# Sorting nexin-17 and a nanobody: questions on one interface

The target is sorting nexin-17, and the binder is a nanobody.

Target sequence: MRSLLQAVSDIERGWVQVNKEQLRQLKSLQEKVSKKEFIQLAQTLKYYGYLKFEPCITDFPEKGCQVIVSAGNNELNFQVKLPSEQMKEGSFKVTRMRCWRVTSSVPFSNGSGSPNKSEARLELAFEYLMSKDRLQWITISSPQAIMMSICLQSMVDELMVKKSGGSIKKVRDGRARGST

Starting nanobody sequence: QVQLVESGGGLVQAGGSLRLSCAASGRTFGIRQMGWFRQAPGKEREIVGAIYLITGSTYYADSVRGRVTISRDYAQNTVYLQMNSLKPEDTAVYYCAASGTNLVGLDRIATGMEYWGQGTQVTVSS

Residues are numbered sequentially along each chain as shown. Every structure here, and every verdict of better, worse or unchanged, is calculated, not measured at the bench.

## Gln33→Lys

Q: Position 33 lies in the nanobody's CDR1. How does the Gln33→Lys substitution compare with the starting design?

A: The substitution is computed to be unfavorable, so the starting design remains the best design so far. Gln33 has no lasting contact with the target to lose. With Lys33, the model gives no placement of the binder that can be trusted, so the new side chain's surroundings cannot be read. The substitution swaps a neutral side chain for a positively charged one, but the contacts do not explain why that hurts.

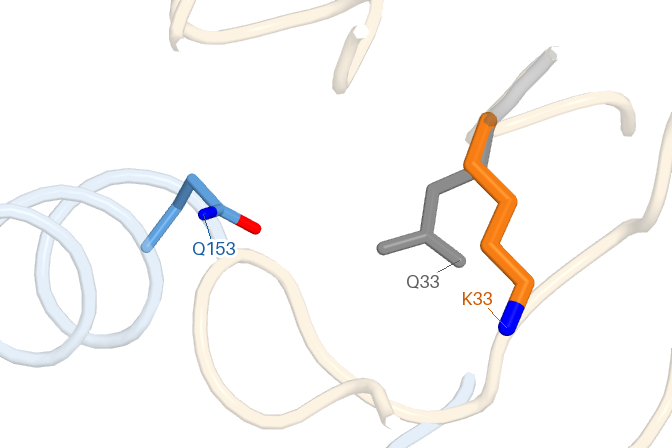
Close-up of Gln33→Lys, with the old side chain in gray, the new one in orange and the target's Gln153 in blue. The close-ups each come from a single predicted structure, whose polar contacts are dashed; the text goes by what most predictions agree on, which may be fewer bonds.

## Thr101→Tyr

Q: Position 101 is in CDR3, the longest of the binding loops. What happens when Thr101→Tyr is made in the starting design?

A: This variant outperforms the starting design in silico by a wide margin and becomes the best design so far. Thr101 touches the target's Cys99 and hydrogen-bonds to its Arg101. Tyr101 gives up that hydrogen bond but lies against the target's Cys99, Arg101 and Trp137. A likely reason is that the large aromatic ring covers more of the target's surface than the small threonine. The binding pose also moves: the binder's Val104 gains contact with the target's Met97, while its Ile54 loses Ile150.

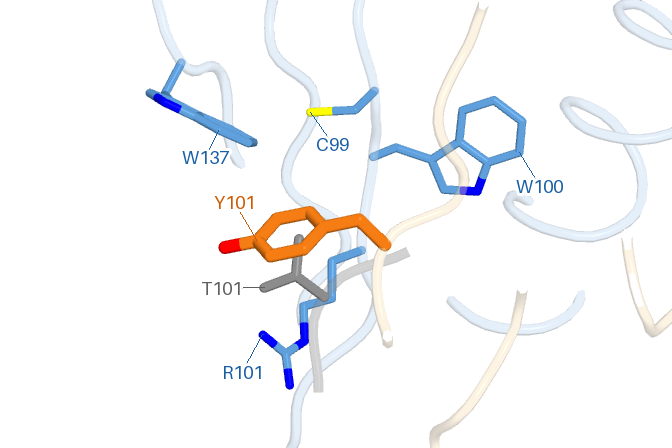
Close-up of Thr101→Tyr, with the target's Cys99, Trp100, Arg101 and Trp137.

## Tyr101→Leu

Q: Tyr101 is now part of the best design so far. Can a greasy side chain without a ring, Tyr101→Leu, take its place?

A: Predicted binding is weaker, and Tyr101 is kept. The tyrosine reaches the target's Cys99, Arg101 and Trp137, whereas Leu101 keeps only Arg101. In the shifted pose, the side chain of the binder's Asn102 gains a hydrogen bond to the backbone of the target's Trp100, but this does not rescue the variant. The probable cause is the smaller contact surface of leucine, which has no aromatic ring to set against Trp137.

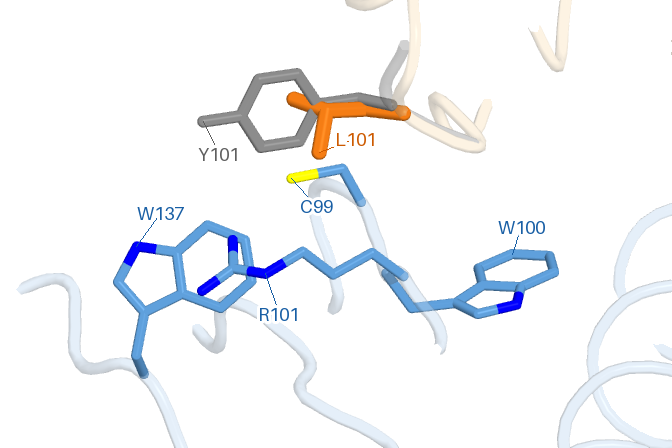
Close-up of Tyr101→Leu, with the target's Cys99, Trp100, Arg101 and Trp137.

## Val104→Asp

Q: Val104 sits further along CDR3. What does the Val104→Asp substitution do to the best design so far?

A: It is predicted to be severely damaging, and the design keeps its valine. Val104 nestles among the target's Met97, Arg98, Trp100 and Val156, and its backbone hydrogen-bonds with the backbone of Arg98. With Asp104, the model no longer settles on a dependable pose, so no replacement contacts can be described. The inference is that a negatively charged side chain is poorly suited to a spot lined largely by nonpolar residues, even with the target's Arg98 nearby.

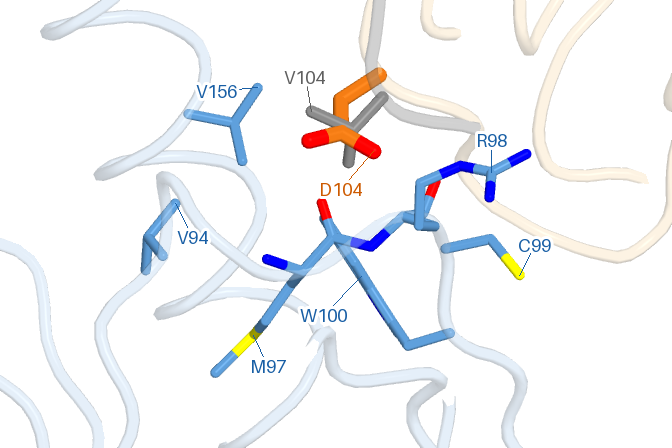
Close-up of Val104→Asp, with the target's Val94, Met97, Arg98, Cys99, Trp100 and Val156.

## Arg108→Gly

Q: Arg108 is another CDR3 residue. What does the best design so far gain or lose when Arg108→Gly removes the side chain altogether?

A: The substitution is predicted to be tolerated, with binding about the same, so Arg108 stays for now. Arg108 lies against the target's Arg98, a neighbor of like charge, and also forms a salt bridge with the target's Glu127. Gly108 has no lasting contact with the target. Losing the salt bridge may be offset by relief from the repulsion between the two arginines. The pose shifts as well, and the binder's Tyr101 gains a hydrogen bond to the target's Arg101.

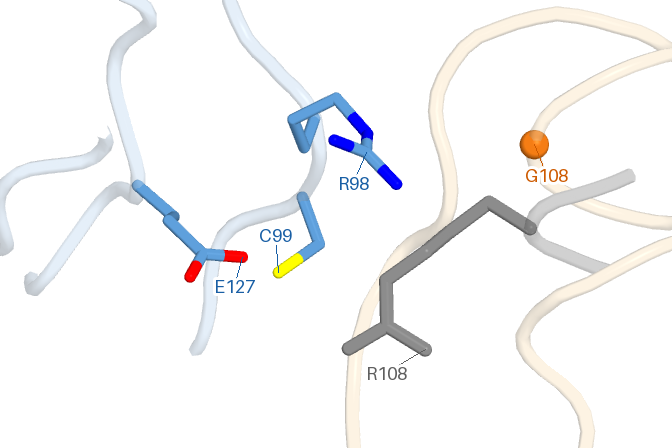
Close-up of Arg108→Gly, with the target's Arg98, Cys99 and Glu127.

## Tyr101→Met

Q: Methionine is long, flexible and nonpolar. How does Tyr101→Met fare against the best design so far?

A: It underperforms in silico, and the tyrosine is retained. Met101 still touches the target's Cys99 and Trp137 but loses Arg101. The binder's Ile54 regains its contact with the target's Ile150 as the pose shifts, yet the variant still ranks lower. As with leucine, the likely shortfall is the missing aromatic ring; here even contact with Trp137 is not enough to make up for it.

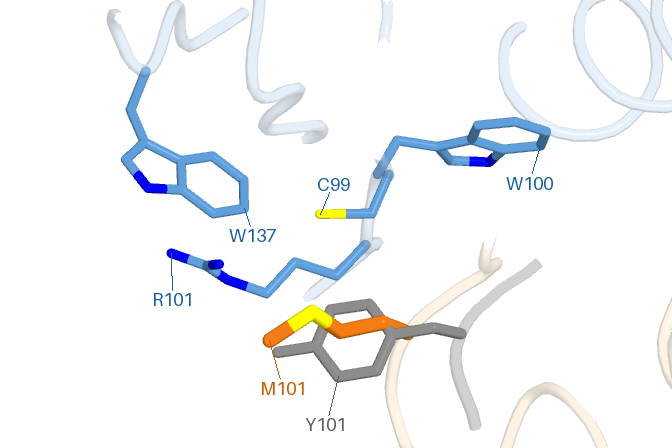
Close-up of Tyr101→Met, with the target's Cys99, Trp100, Arg101 and Trp137.

## Arg108→Thr

Q: Instead of removing the side chain at position 108, Arg108→Thr leaves a short, polar, uncharged one. How does it compare with the best design so far?

A: Predicted binding is essentially unchanged, and Arg108 remains in place. Thr108 still rests against the target's Arg98, but the salt bridge to the target's Glu127 is gone, along with the like-charge clash. These two changes plausibly cancel, as they may with glycine. The pose also shifts, so the balance cannot be assigned to this side chain alone.

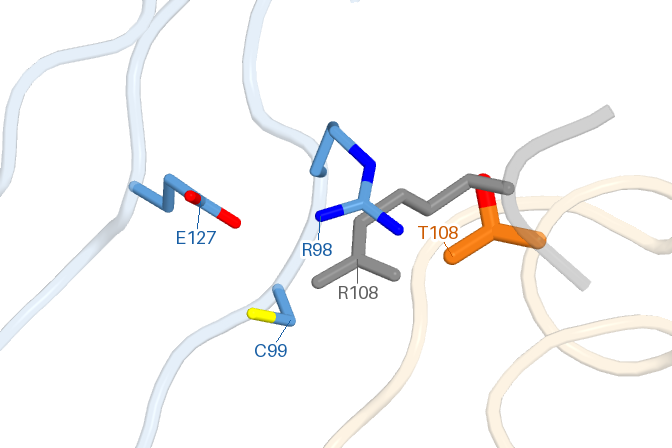
Close-up of Arg108→Thr, with the target's Arg98, Cys99 and Glu127.

## Arg108→Asn

Q: Asparagine is also uncharged, but it carries an amide group. What does Arg108→Asn do in the best design so far?

A: This substitution is computed to be highly favorable, and the variant, carrying Tyr101 and Asn108, becomes the best design so far. Asn108 keeps its contact with the target's Arg98 while losing the like charge and the salt bridge to Glu127. The side chain of the binder's Asn102 also gains a hydrogen bond to the backbone of the target's Trp100, which may contribute. Removing the charge cannot be the whole explanation, since glycine and threonine do that too without any predicted gain.

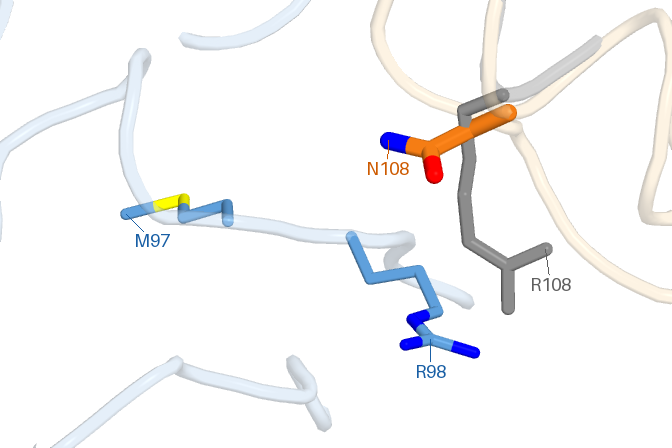
Close-up of Arg108→Asn, with the target's Met97 and Arg98.

## Gly105→Ala

Q: Gly105 follows Val104 in CDR3. What is the effect of adding a single methyl group, Gly105→Ala, to the best design so far?

A: The variant probably underperforms in silico, though the verdict is not firm, and Gly105 is kept. Glycine makes only marginal contact with the target's Met160, while Ala105 lies more fully against it. That local gain comes with a shifted pose in which the binder's Asn108 no longer touches the target's Arg98. One inference is that the added bulk, small as it is, disturbs a favorable arrangement of the loop.

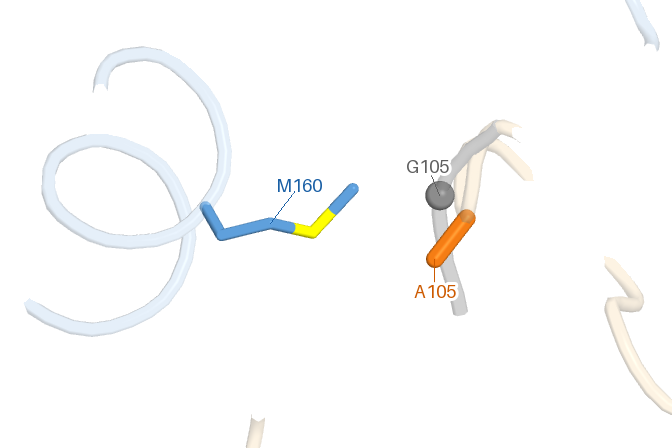
Close-up of Gly105→Ala, with the target's Met160.

## Tyr52→Asp

Q: Tyr52 belongs to CDR2. How does the best design so far respond to Tyr52→Asp?

A: Predicted binding is weaker, so the tyrosine stays. Both side chains touch the target's Gln153, but aspartate is much smaller, carries a negative charge and has no ring to lay over its neighbor. The pose also shifts, and the side chain of the binder's Asn102 loses its hydrogen bond to the backbone of the target's Trp100. The loss of aromatic surface is a reasonable explanation, though the distant change may matter too.

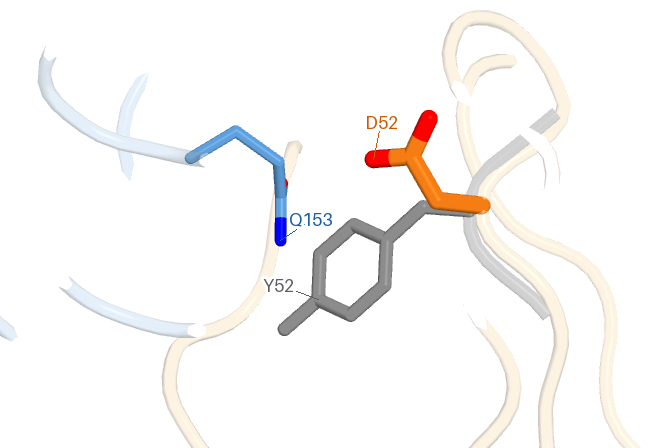
Close-up of Tyr52→Asp, with the target's Gln153.

## Asn102→Ile

Q: Asn102 sits beside Tyr101 in CDR3. What if its polar side chain becomes a greasy one through Asn102→Ile?

A: The substitution is computed to be unfavorable, and the best design so far keeps Asn102. Ile102 still lies against the target's Trp100 and preserves the hydrogen bond between the two backbones. What disappears is the hydrogen bond from the asparagine side chain to the backbone of Trp100. Isoleucine cannot form such a bond, which probably accounts for at least part of the decline, although the pose also shifts.

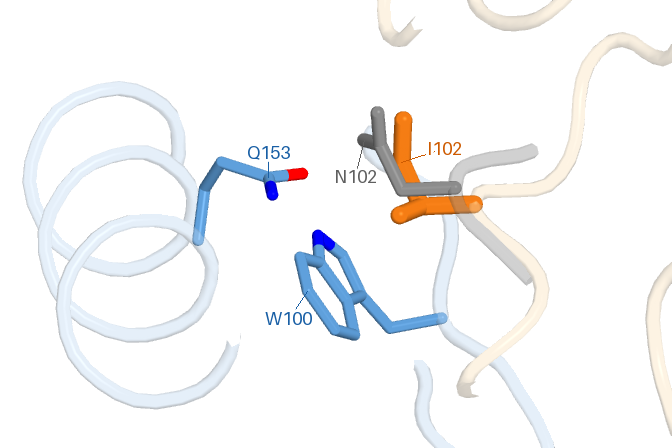
Close-up of Asn102→Ile, with the target's Trp100 and Gln153.

## Thr111→Ser

Q: Thr111 lies toward the end of CDR3. Does trimming a methyl group with Thr111→Ser alter the best design so far?

A: It is predicted to be neutral, and Thr111 is retained. The threonine has no lasting contact with the target in this model, and Ser111 only grazes the target's Arg98. Both side chains are small and carry a hydroxyl group, so a similar result is unsurprising, even with some movement in the pose.

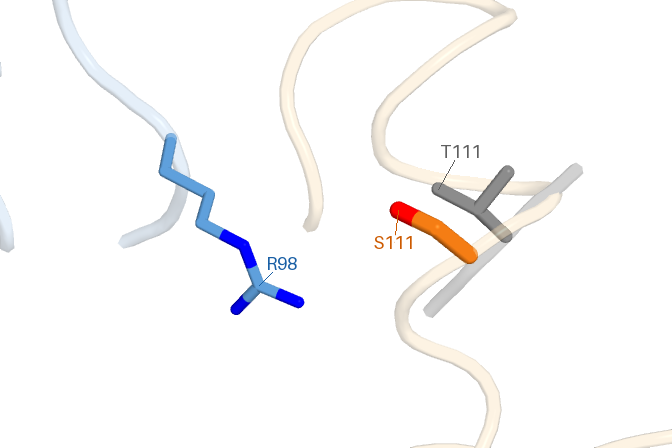
Close-up of Thr111→Ser, with the target's Arg98.

## Ser57→Tyr

Q: Ser57 is a small CDR2 residue. Does the much larger side chain of Ser57→Tyr suit the best design so far?

A: It is predicted to be damaging, and Ser57 is kept. The serine touches the target's Gln153 and hydrogen-bonds to its Asp157. Tyr57 instead lies against Asp157 and the target's Val161, losing both the hydrogen bond and the contact with Gln153. The likely lesson is that the added aromatic surface does not repay the lost polar contact, in a pose that has also shifted.

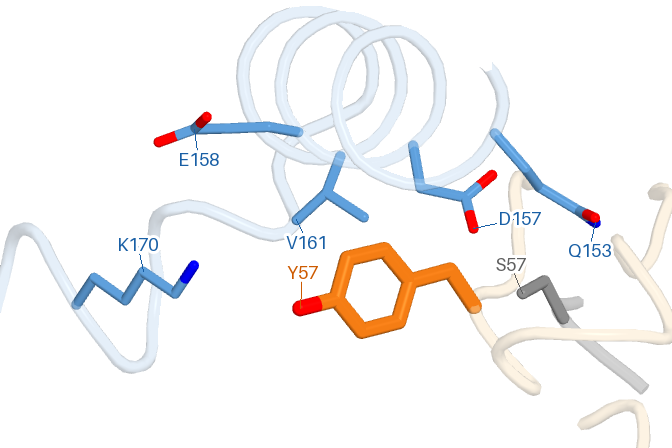
Close-up of Ser57→Tyr, with the target's Gln153, Asp157, Glu158, Val161 and Lys170.

## Leu106→Pro

Q: Leu106 is in the middle of CDR3. What does Leu106→Pro, which introduces a rigid residue, do to the best design so far?

A: The substitution is predicted to be advantageous, and the variant becomes the best design so far, now carrying Tyr101, Pro106 and Asn108. The direct contacts do not explain the gain: leucine and proline alike only brush the target's Met160. Proline restricts the backbone, so it may help hold the loop in a suitable shape, but that remains an inference. The pose shifts too.

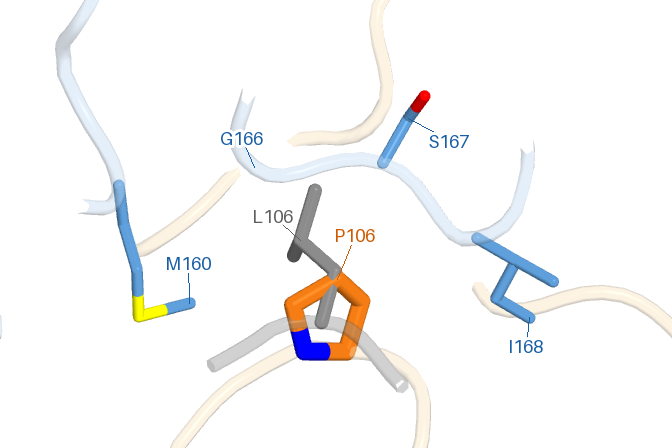
Close-up of Leu106→Pro, with the target's Met160, Gly166, Ser167 and Ile168.

## Tyr101→Phe

Q: Tyr101→Phe removes only a hydroxyl group and leaves the ring. How much does that hydroxyl matter in the best design so far?

A: Very little, by this calculation: the variant is predicted to bind about equally well, and Tyr101 is retained. Phe101 still lies against the target's Cys99, Arg101 and Trp137. It loses the hydrogen bond that Tyr101 makes to Arg101, apparently at no real cost. The ring therefore seems to matter more here than the polar group attached to it.

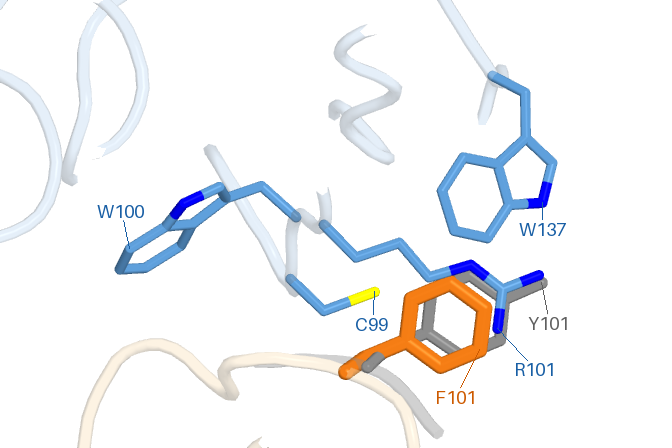
Close-up of Tyr101→Phe, with the target's Cys99, Trp100, Arg101 and Trp137.

## Tyr101→Trp

Q: Would a still larger aromatic side chain, Tyr101→Trp, improve the best design so far?

A: It neither outperforms nor underperforms in silico, so Tyr101 stays. Trp101 keeps contact with the target's Cys99, Arg101 and Trp137 and adds Trp100 and Ala125, but loses the hydrogen bond to Arg101. The extra surface and the lost polar contact may balance out. More contacts do not automatically mean stronger predicted binding.

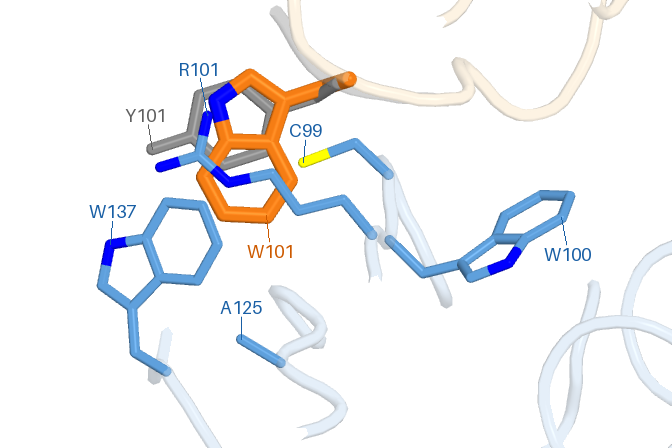
Close-up of Tyr101→Trp, with the target's Cys99, Trp100, Arg101, Ala125 and Trp137.

## Asn108→Tyr

Q: Position 108 now holds asparagine. What does the aromatic substitution Asn108→Tyr do to the best design so far?

A: Predicted binding is about the same, and Asn108 is kept. The asparagine both touches the target's Arg98 and hydrogen-bonds to it; Tyr108 keeps the contact but not the hydrogen bond. Its broad ring may compensate for that loss, although the shifted pose leaves this uncertain. Asparagine is thus not the only side chain predicted to work well here.

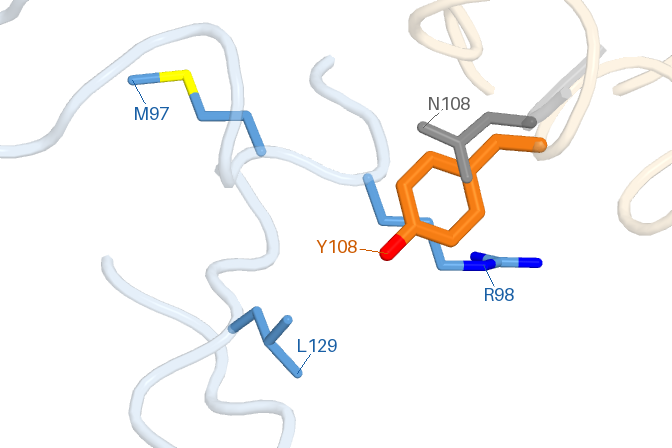
Close-up of Asn108→Tyr, with the target's Met97, Arg98 and Leu129.

## The overall best design

The overall best design carries Thr101→Tyr + Leu106→Pro + Arg108→Asn, and its predicted binding is far stronger than that of the starting design.

Final nanobody sequence: QVQLVESGGGLVQAGGSLRLSCAASGRTFGIRQMGWFRQAPGKEREIVGAIYLITGSTYYADSVRGRVTISRDYAQNTVYLQMNSLKPEDTAVYYCAASGYNLVGPDNIATGMEYWGQGTQVTVSS

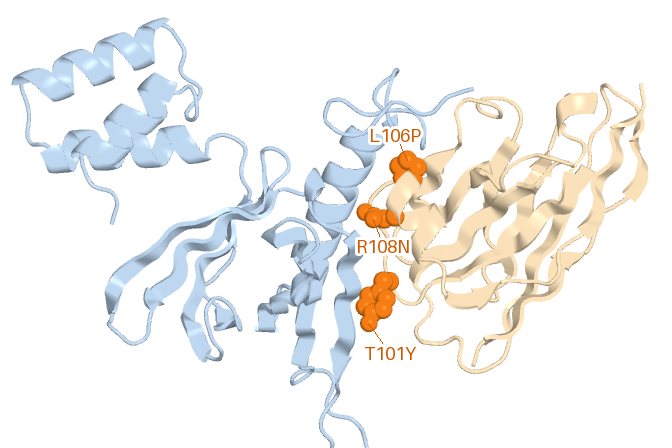
The whole final complex, with the target in pale blue, the binder in pale orange and the side chains that differ from the start as orange spheres.

## What this target wants from a binder

The predictions favor a CDR3 that runs along the target's stretch from Met97 to Trp100, supported by CDR2 at Gln153 and Asp157. At binder position 101, they favor an aromatic ring: tyrosine, phenylalanine and tryptophan rank alike, while leucine and methionine fall behind. At 102, asparagine is preferred to isoleucine, probably for its side-chain hydrogen bond to the backbone of Trp100. Position 104 calls for a compact nonpolar residue such as valine, and aspartate there is best avoided.

At 108, uncharged asparagine is favored over arginine, and tyrosine matches it; losing the charge alone is not enough, as glycine and threonine show. Glycine at 105 is probably worth keeping, and proline at 106 helps for reasons the contacts leave open. In CDR2, the predictions favor tyrosine over aspartate at 52 and small, polar serine over tyrosine at 57. Bulk is therefore useful where it meets the target's Trp137, but not everywhere.